A helical minibinder and its variants on an integral membrane protein

The starting design was a 71-residue minibinder that laid two helices against the largely helical surface of its target, an integral membrane protein. Every structure and outcome described here came from a model's prediction, not from an experiment.

Target sequence: MNSKFFAVLGWVATATAMAMYVSYIPQISNNLSGMKGNWLQPLVAAINCVLWVTYGLMKKPKRDWPIAFANSPGIFFGLVAFITAL

Starting design: SEPSEEEEEAAALPDNQEQDSLDEGAISNFKVLVEVAREHGDGILAADAQQKLNEAQIMQSQARERIRRAQ

Modelled complex:
Amino acid sequence: MNSKFFAVLGWVATATAMAMYVSYIPQISNNLSGMKGNWLQPLVAAINCVLWVTYGLMKKPKRDWPIAFANSPGIFFGLVAFITAL
Amino acid sequence: SEPSEEEEEAAALPDNQEQDSLDEGAISNFKVLVEVAREHGDGILAADAQQKLNEAQIMQSQARERIRRAQ
């Protein structure tokens, strides 16, 4: 297995996740303007991101920084989207 | 003063199209990542990519419904 290949794959996955988190911005904007969206979807997403960050930070024998880093912003965006949807 | 709700909704239509485009790109990339990760036996990457694929599909569906209702 090529370790450079998996490093590039992890970077692509992180960049893709960042683009997806940017798409939360219109959702939050709609919630703030009173056009409340689904509150369950962002809550589940935030919980999943917390679990993935926890997993990545506690993984043995070495922490999985790519998974933790790729999921950390999802906690913030997911929680904000959930709270604004209430 | 504050923009009207009609002006904010009209401005949000391009945002929904941008969200659709971003989610489409993420969906395409995550589908590939799931396949590659599964073929290389990386179950953790595959699971993370699959979950993100599911999320992007839900978000895209909501954006497309908003676009459809505006037409």
């Amino acid at each position: 297995m090529n370790s450079k290949f998996f490093a590039v794959l992890g970077w692509v996955a992180t960049a893709t996740a960042m683009a997806m988190y940017v798409s939360y911005i219109p959702q939050i904007s709609n919630n703030l303007s009173g056009m409340k969206g689904n509150w369950l979807q962002p809550l589940v997403a935030a919980i999943n991101c917390v679990l993935w960050v926890t997993y990545g930070l506690m993984k043995k024998p070495k922490r999985d920084w790519p998974i933790a880093f790729a999921n950390s912003p999802g906690i913030f965006f997911g929680l904000v989207a959930f709270i604004t949807a209430l | 003063s504050e923009p009207s709700e009609e002006e904010e909704e009209a401005a949000a239509l391009p945002d929904n199209q941008e969200q659709d485009s971003l989610d489409e790109g993420a969906i395409s990339n995550f589908k590939v990542l799931v396949e590659v990760a599964r073929e290389h036996g990386d179950g953790i990457l595959a699971a993370d990519a699959q979950q993100k694929l599911n999320e992007a599909q839900i978000m895209q569906s909501q954006a497309r419904e908003r676009i459809r209702r505006a037409q």

Binder helix 1 ran from E9, beside target loop residue M35, to H40, against target M1, F5 and F6. In between, binder L22, F30, L33 and V36 formed a hydrophobic stripe over target residues including V22, T16, A13 and L9. Helix 2 ran back, setting binder I44, A47 and D48 on target W52, and binder K52 and A56 on target M20. Binder D48 and K52 also hydrogen-bonded to target N71.

All substitutions were in the binder, and each candidate was built on the parent sequence, meaning the best design up to that point.

1. A12Y/I58T changed an alanine that grazed target N30 and an isoleucine that rested on target Q41. Relative to the parent sequence, the pair was predicted to bind worse. The candidate could not be placed reliably. Crowding by tyrosine and loss of isoleucine's packing were both plausible causes.

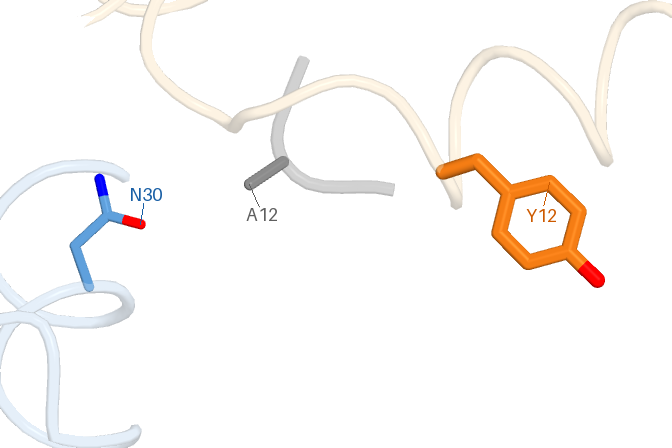
A12Y is overlaid on the parent pose near target N30, with the old side chain gray, the new one orange and the target blue. Throughout, dashed lines are the polar contacts of just the one model drawn; the text counts only contacts that most of the models share.

2. E55Y replaced a helix 2 glutamate that lay against target A45. Carrying E55Y, the modelled complex appeared less stable than the parent's. No dependable arrangement emerged, but a rigid ring may have fitted poorly where a flexible polar chain had been.

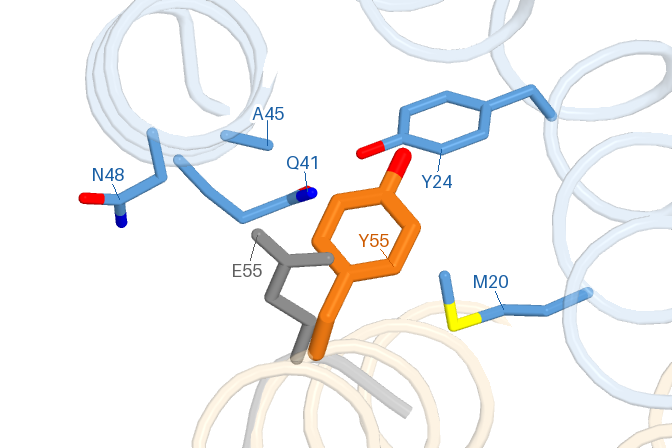
E55Y is overlaid on the parent pose among target M20, Y24, Q41, A45 and N48.

3. N29G removed a helix 1 side chain that leaned on target T16 and hydrogen-bonded to it. This variant was predicted to engage the target more strongly, and it became the parent sequence. Glycine hardly reached T16, but binder Q19 gained a hydrogen bond to target Q27 and binder E55 settled against target M20. Glycine usually costs helix stability, so the benefit may have come from letting the binder seat more comfortably.

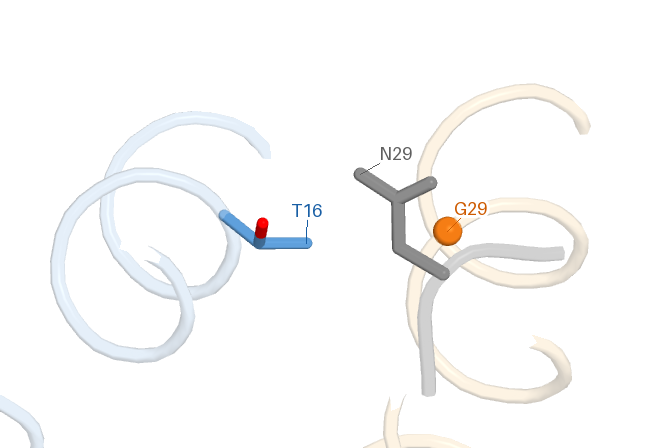
N29G is shown beside target T16.

4. In D15Q/H40L/K52I, the aspartate had hydrogen-bonded to target S29, the histidine had rested on target F5 and F6, and the lysine had crossed target A17 and M20 to bond with N71. Relative to the parent sequence, predicted binding was far worse. The placement was uncertain. Isoleucine could not supply lysine's reach or polar tip, though any of the substitutions might have contributed.

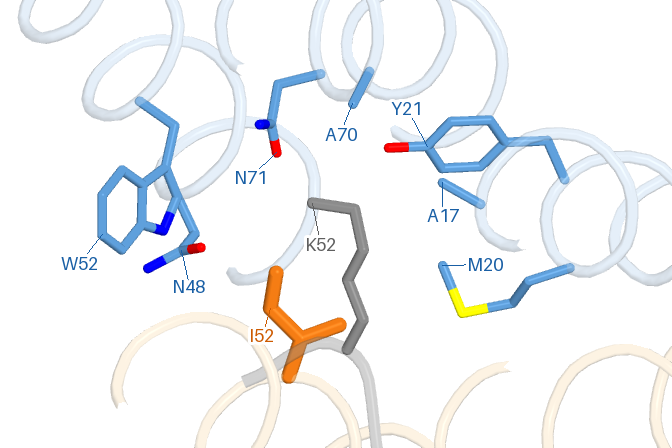
K52I is overlaid on the parent pose near target A17, M20 and N71.

5. F30W/H40Y/Q62R enlarged the phenylalanine on target T16, A17 and M20, the histidine on target F5 and F6, and a glutamine hydrogen-bonded to target Q41 and the N38 backbone. With these substitutions, the computed complex appeared far less stable than the parent's. It had no trustworthy geometry, so excess bulk was only a possible explanation.

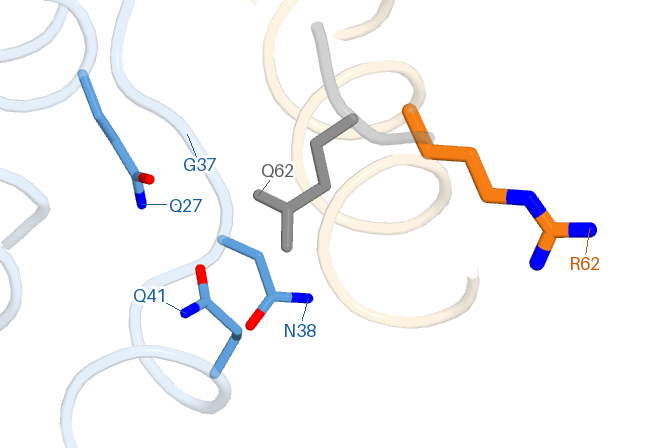
Q62R is overlaid on the parent pose near target Q27, G37, N38 and Q41.

6. E18V shortened a helix 1 side chain lying against target P26. The variant was expected to engage the target about as strongly as the parent sequence, which was retained. Valine only brushed the proline, suggesting that neither this contact nor the charge mattered much.

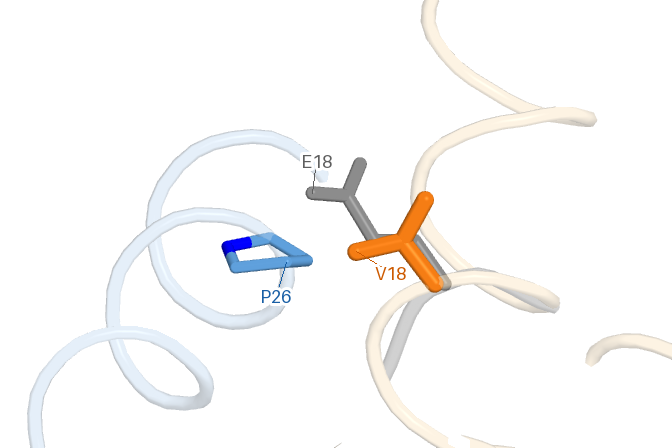
E18V is shown beside target P26.

7. K52R/Q62Y altered the lysine spanning target A17, M20 and N71 and the glutamine bonded to target N38 and Q41. Relative to the parent sequence, the pair was predicted to bind worse. Its contacts could not be assigned with confidence. Keeping a positive charge at binder position 52 was not enough here, perhaps because one or both larger side chains disturbed the hydrogen-bond geometry.

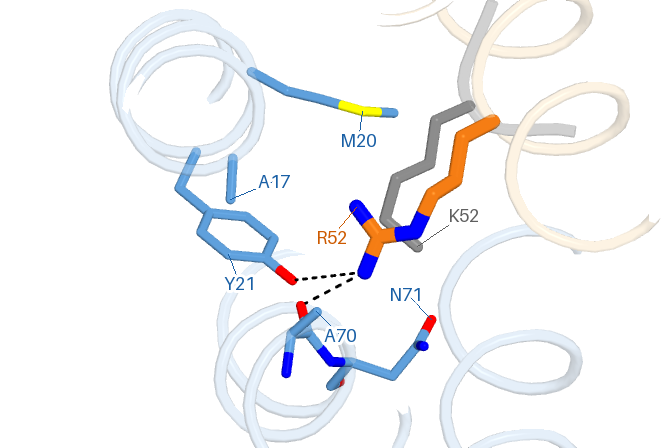
K52R is shown with target A17, M20, Y21, A70 and N71.

8. E55Q neutralized the glutamate that now touched target M20 and A45 and hydrogen-bonded to target Y24. Carrying E55Q, the modelled complex appeared about as stable as the parent's, and the substitution was not kept. Glutamine stayed on A45 and bonded to target Q41 instead, while binder Q51 lost its hydrogen bond to target W52. The charge seemed dispensable when length and polarity were preserved.

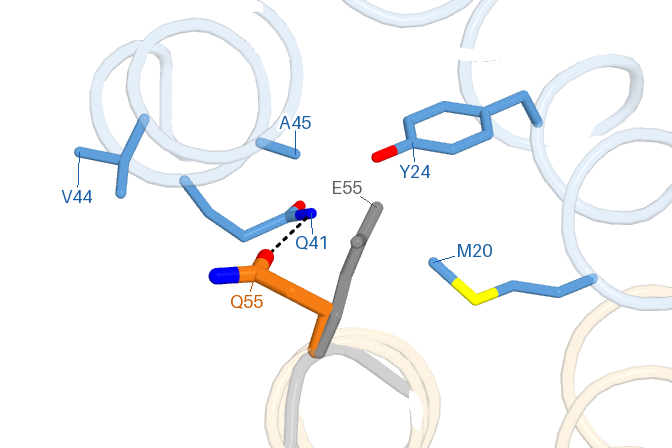
E55Q is shown with target M20, Y24, Q41, V44 and A45.

9. H40F/Q51Y/A56M replaced the histidine on target F5 and F6, a glutamine hydrogen-bonded to target N48 and W52, and an alanine against target M20. This variant was predicted to engage the target far less strongly than the parent sequence. No convincing binding mode was found. Tyrosine may have disrupted the glutamine's bonds, or methionine may have overfilled the alanine's space.

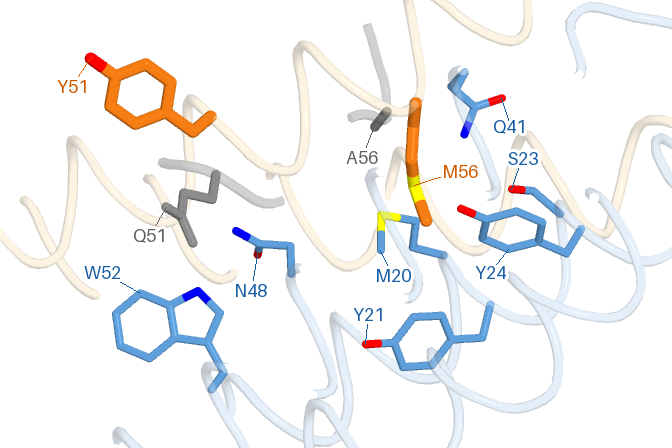
Q51Y and A56M are overlaid on the parent pose near target M20, Y24, N48 and W52.

10. D42Y/Q51F changed a binder loop aspartate resting on target F6, along with the glutamine bonded to target N48 and W52. Relative to the parent sequence, computed binding was far worse. The candidate's position was poorly defined. Phenylalanine could not reproduce the amide's hydrogen bonds, but altering the loop between the helices might have been at least as costly.

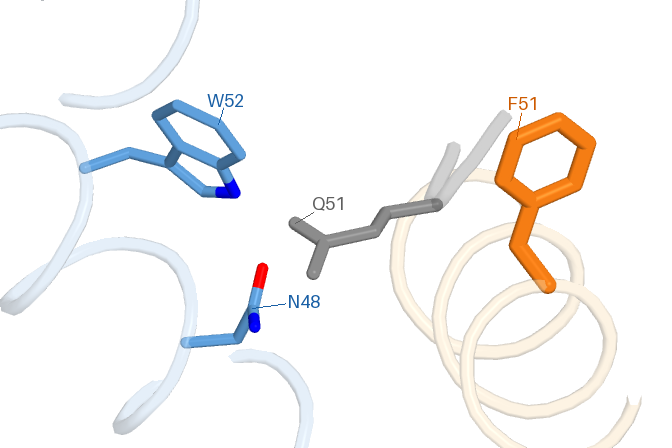
Q51F is overlaid on the parent pose beside target N48 and W52.

11. D15H/H40R exchanged the aspartate bonded to target S29 and the histidine on target F5 and F6. With both in place, the predicted complex appeared about as stable as the parent's, and neither was carried forward. Binder H15 only skimmed target P26, S29 and N30, while binder R40 lay on target F6. Binder L45 left target L9, and binder Q62 lost its bond to the target N38 backbone. The contacts did not explain why these losses cost so little.

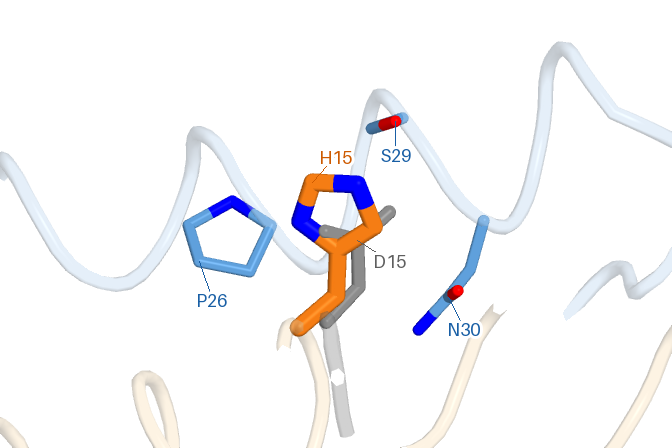
D15H is shown with target P26, S29 and N30.

12. E55V put a short, branched residue in place of the glutamate that met target M20, Y24 and A45. The variant was predicted to engage the target less strongly than the parent sequence. It gave no reliable structure, but together with the tyrosine and glutamine results it suggested that this site preferred a long, flexible, polar side chain.

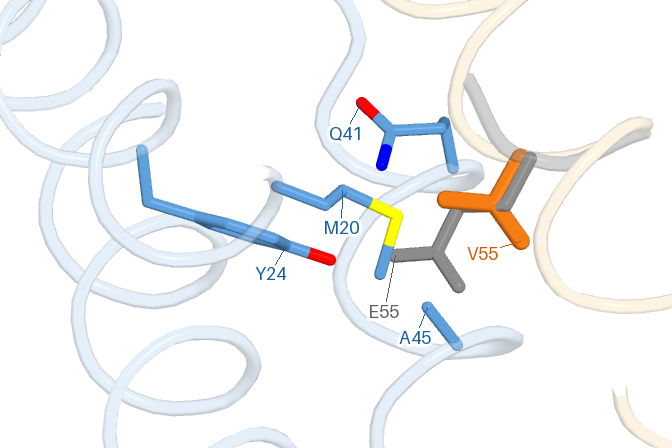
E55V is shown with target M20, Y24, Q41 and A45.

13. E8L/D15N changed two helix 1 acids, a glutamate with no persistent target contact and the aspartate bonded to target S29. Relative to the parent sequence, the pair was predicted to bind far better, and it was carried forward. Leucine covered target loop residues G34 and M35, while asparagine lay against target P26 and N30 and hydrogen-bonded to S29 and N30. Binder Q19 and L45 lost packing on target Q27 and L9, respectively, and binder Q62 lost its backbone bond to target N38. The new hydrophobic contact and an amide able to both donate and accept bonds probably outweighed those losses, though their shares could not be separated.

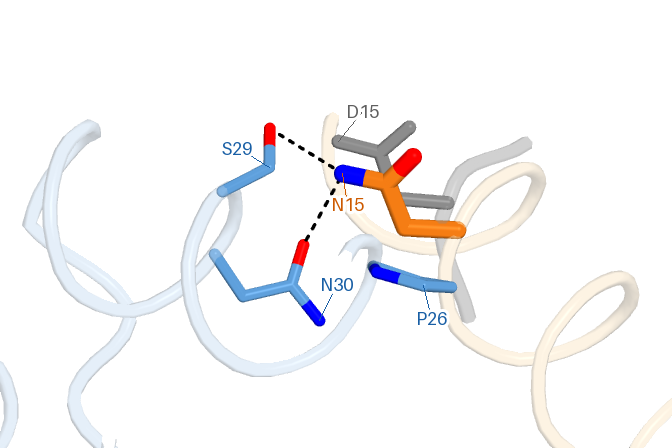
D15N is shown with target P26, S29 and N30.

14. E9R reversed the charge of a residue lying on target M35. Carrying E9R, the modelled complex appeared about as stable as the parent's, so glutamate stayed. Arginine made the same contact, presumably because the methionine met the aliphatic stem common to both side chains.

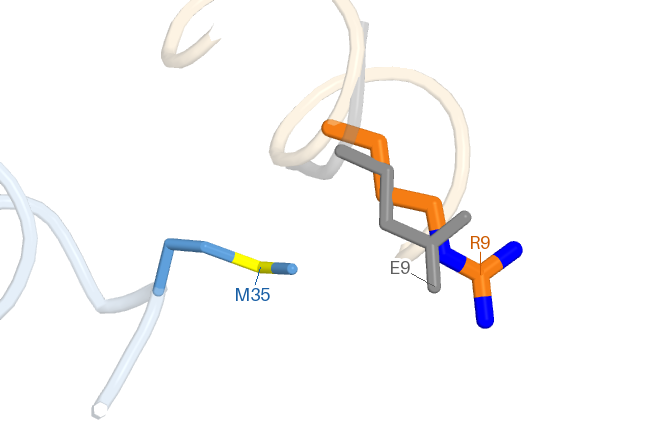
E9R is shown beside target M35.

15. L8E/N15A/Q51F replaced the leucine on target G34 and M35, the asparagine bonded to target S29 and N30, and the glutamine bonded to target N48 and W52. The variant was expected to engage the target less strongly than the parent sequence. Glutamate and alanine made only glancing contacts, while phenylalanine lay against target V44, A45 and N48. Binder D48 switched its hydrogen bond from target N71 to W52, binder R66 reached target N30, and binder E55 left target M20. The new packing apparently did not repay the lost loop contact and amide bonds.

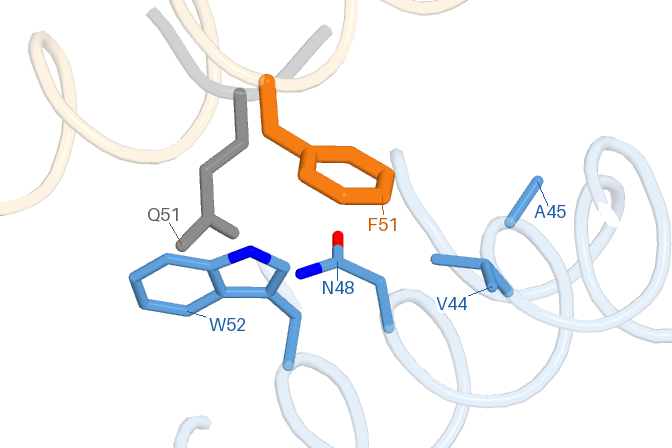
Q51F is shown with target V44, A45, N48 and W52.

16. D23P/I44V/A56I altered an aspartate hydrogen-bonded to target S23, an isoleucine on target W52 and Y55, and the alanine just within reach of target M20. Relative to the parent sequence, predicted binding was far worse. No credible pose was obtained. Proline may well have distorted helix 1, although trimming the isoleucine or enlarging the alanine could also have hurt.

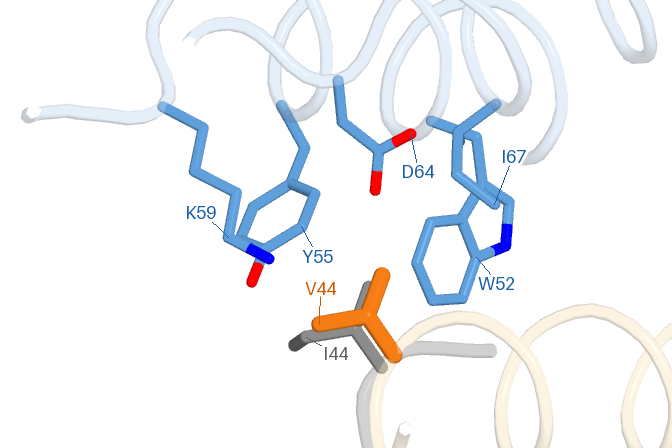
I44V is shown with target W52, Y55, K59, D64 and I67.

17. D23L/A47L/Q62E changed the aspartate bonded to target S23, an alanine on target W52, and the glutamine that by now only brushed target N38 and Q41. With these substitutions, the computed complex appeared more stable than the parent's, and this candidate became the parent sequence. Binder L23 rested on target S23, binder L47 on target W52, and binder E62 touched and hydrogen-bonded to target N38. Binder Q19 and A26 gained packing on target S23 and A19, respectively, while binder D48 moved its bond from target N71 to W52 and binder K52 left target M20. Better nonpolar coverage and the bond to the loop may both have helped, but no substitution was tested alone.

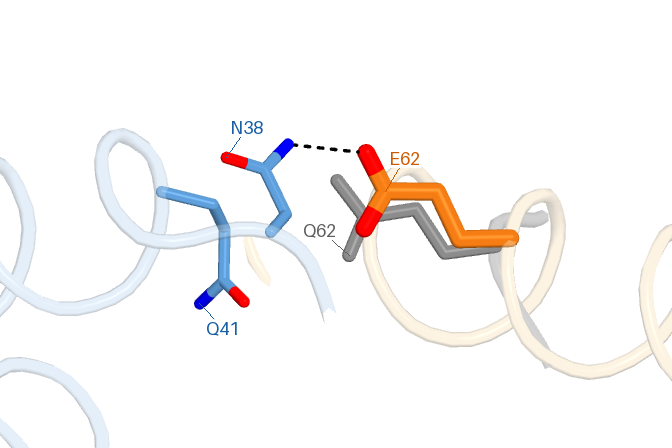
Q62E is shown with target N38 and Q41.

18. A26S/H40I/K52I replaced the alanine on target A19 and M20, the histidine on target F5, and the lysine now hydrogen-bonded to target N48 and N71. The variant was predicted to engage the target far less strongly than the parent sequence. Its arrangement remained unresolved. As in candidate 4, loss of the lysine's bonds was a reasonable suspect, but both candidates also put an aliphatic residue at binder position 40, and here serine added polarity at a nonpolar contact.

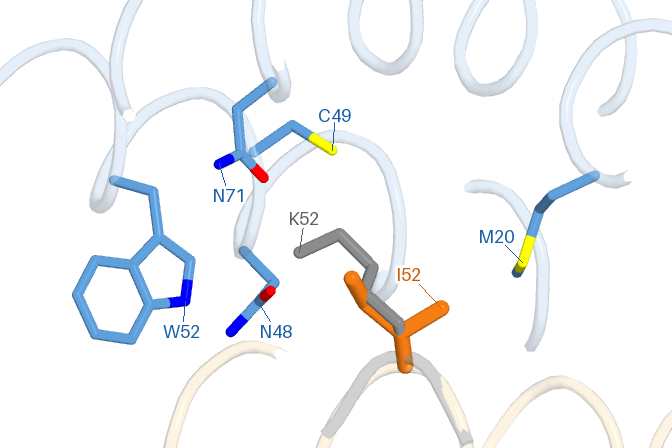
K52I is overlaid on the parent pose near target M20, N48, C49, W52 and N71.

19. H40F alone replaced the histidine resting on target F5 at the end of helix 1. Relative to the parent sequence, it was predicted to bind about the same and was not adopted. Phenylalanine spread across target M1, F5 and F6 without evident benefit. This tolerance suggested that candidate 9 had suffered mainly from Q51Y or A56M, although its parent was different.

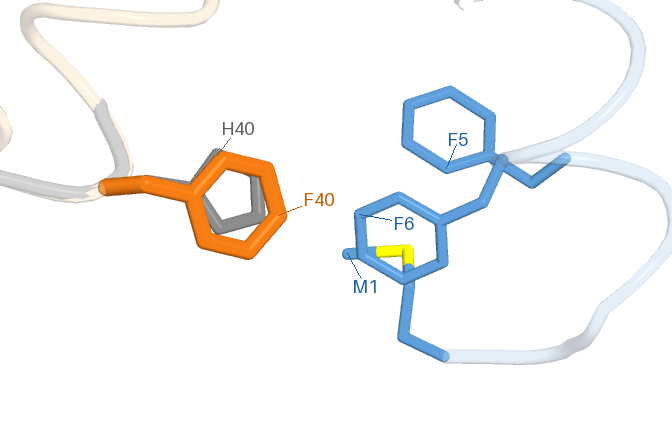
H40F is shown with target M1, F5 and F6.

The best design was candidate 17, which carried E8L/D15N/D23L/N29G/A47L/Q62E. It was predicted to bind far better than the starting design, and its interface was modelled with confidence.

Final design: SEPSEEELEAAALPNNQEQDSLLEGAISGFKVLVEVAREHGDGILALDAQQKLNEAQIMQSEARERIRRAQ

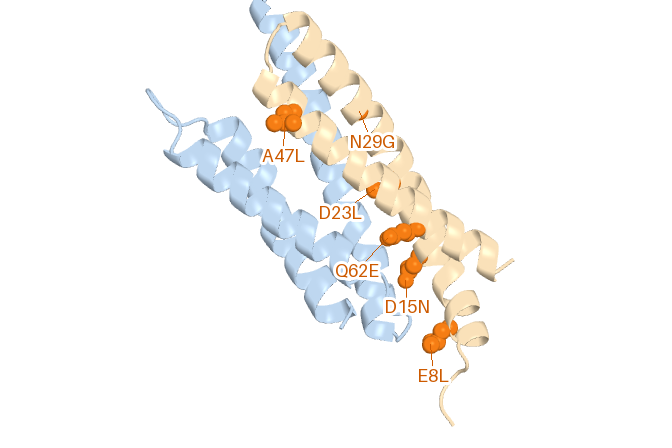
The whole final complex is shown with the target pale blue, the binder pale orange and the side chains that differ from the start as orange spheres.

Along binder helix 1, the predictions favored leucine at position 8 against target G34 and M35, together with asparagine at 15 for target S29 and N30. Glycine at binder position 29, opposite target T16, was the only gain traced to a single substitution. Binder L22, L23, A26, F30, L33 and V36 supplied the nonpolar face, although none was varied alone.

Along helix 2, the favored design set aliphatic I44 and L47 against target W52 and kept A56 small beside target M20. Its polar residues D48, Q51 and K52 served the target cluster of N48, W52 and N71, and its E62 reached target N38. Binder position 55 did best with glutamate or glutamine, while positions 9, 18 and 40 tolerated some change without predicted gain.

The predictions argued directly against tyrosine or valine at binder position 55. Less certainly, since these came only in combinations, they disfavored aromatics at binder position 51, replacement of the lysine at 52, bulk at 56 and proline within helix 1.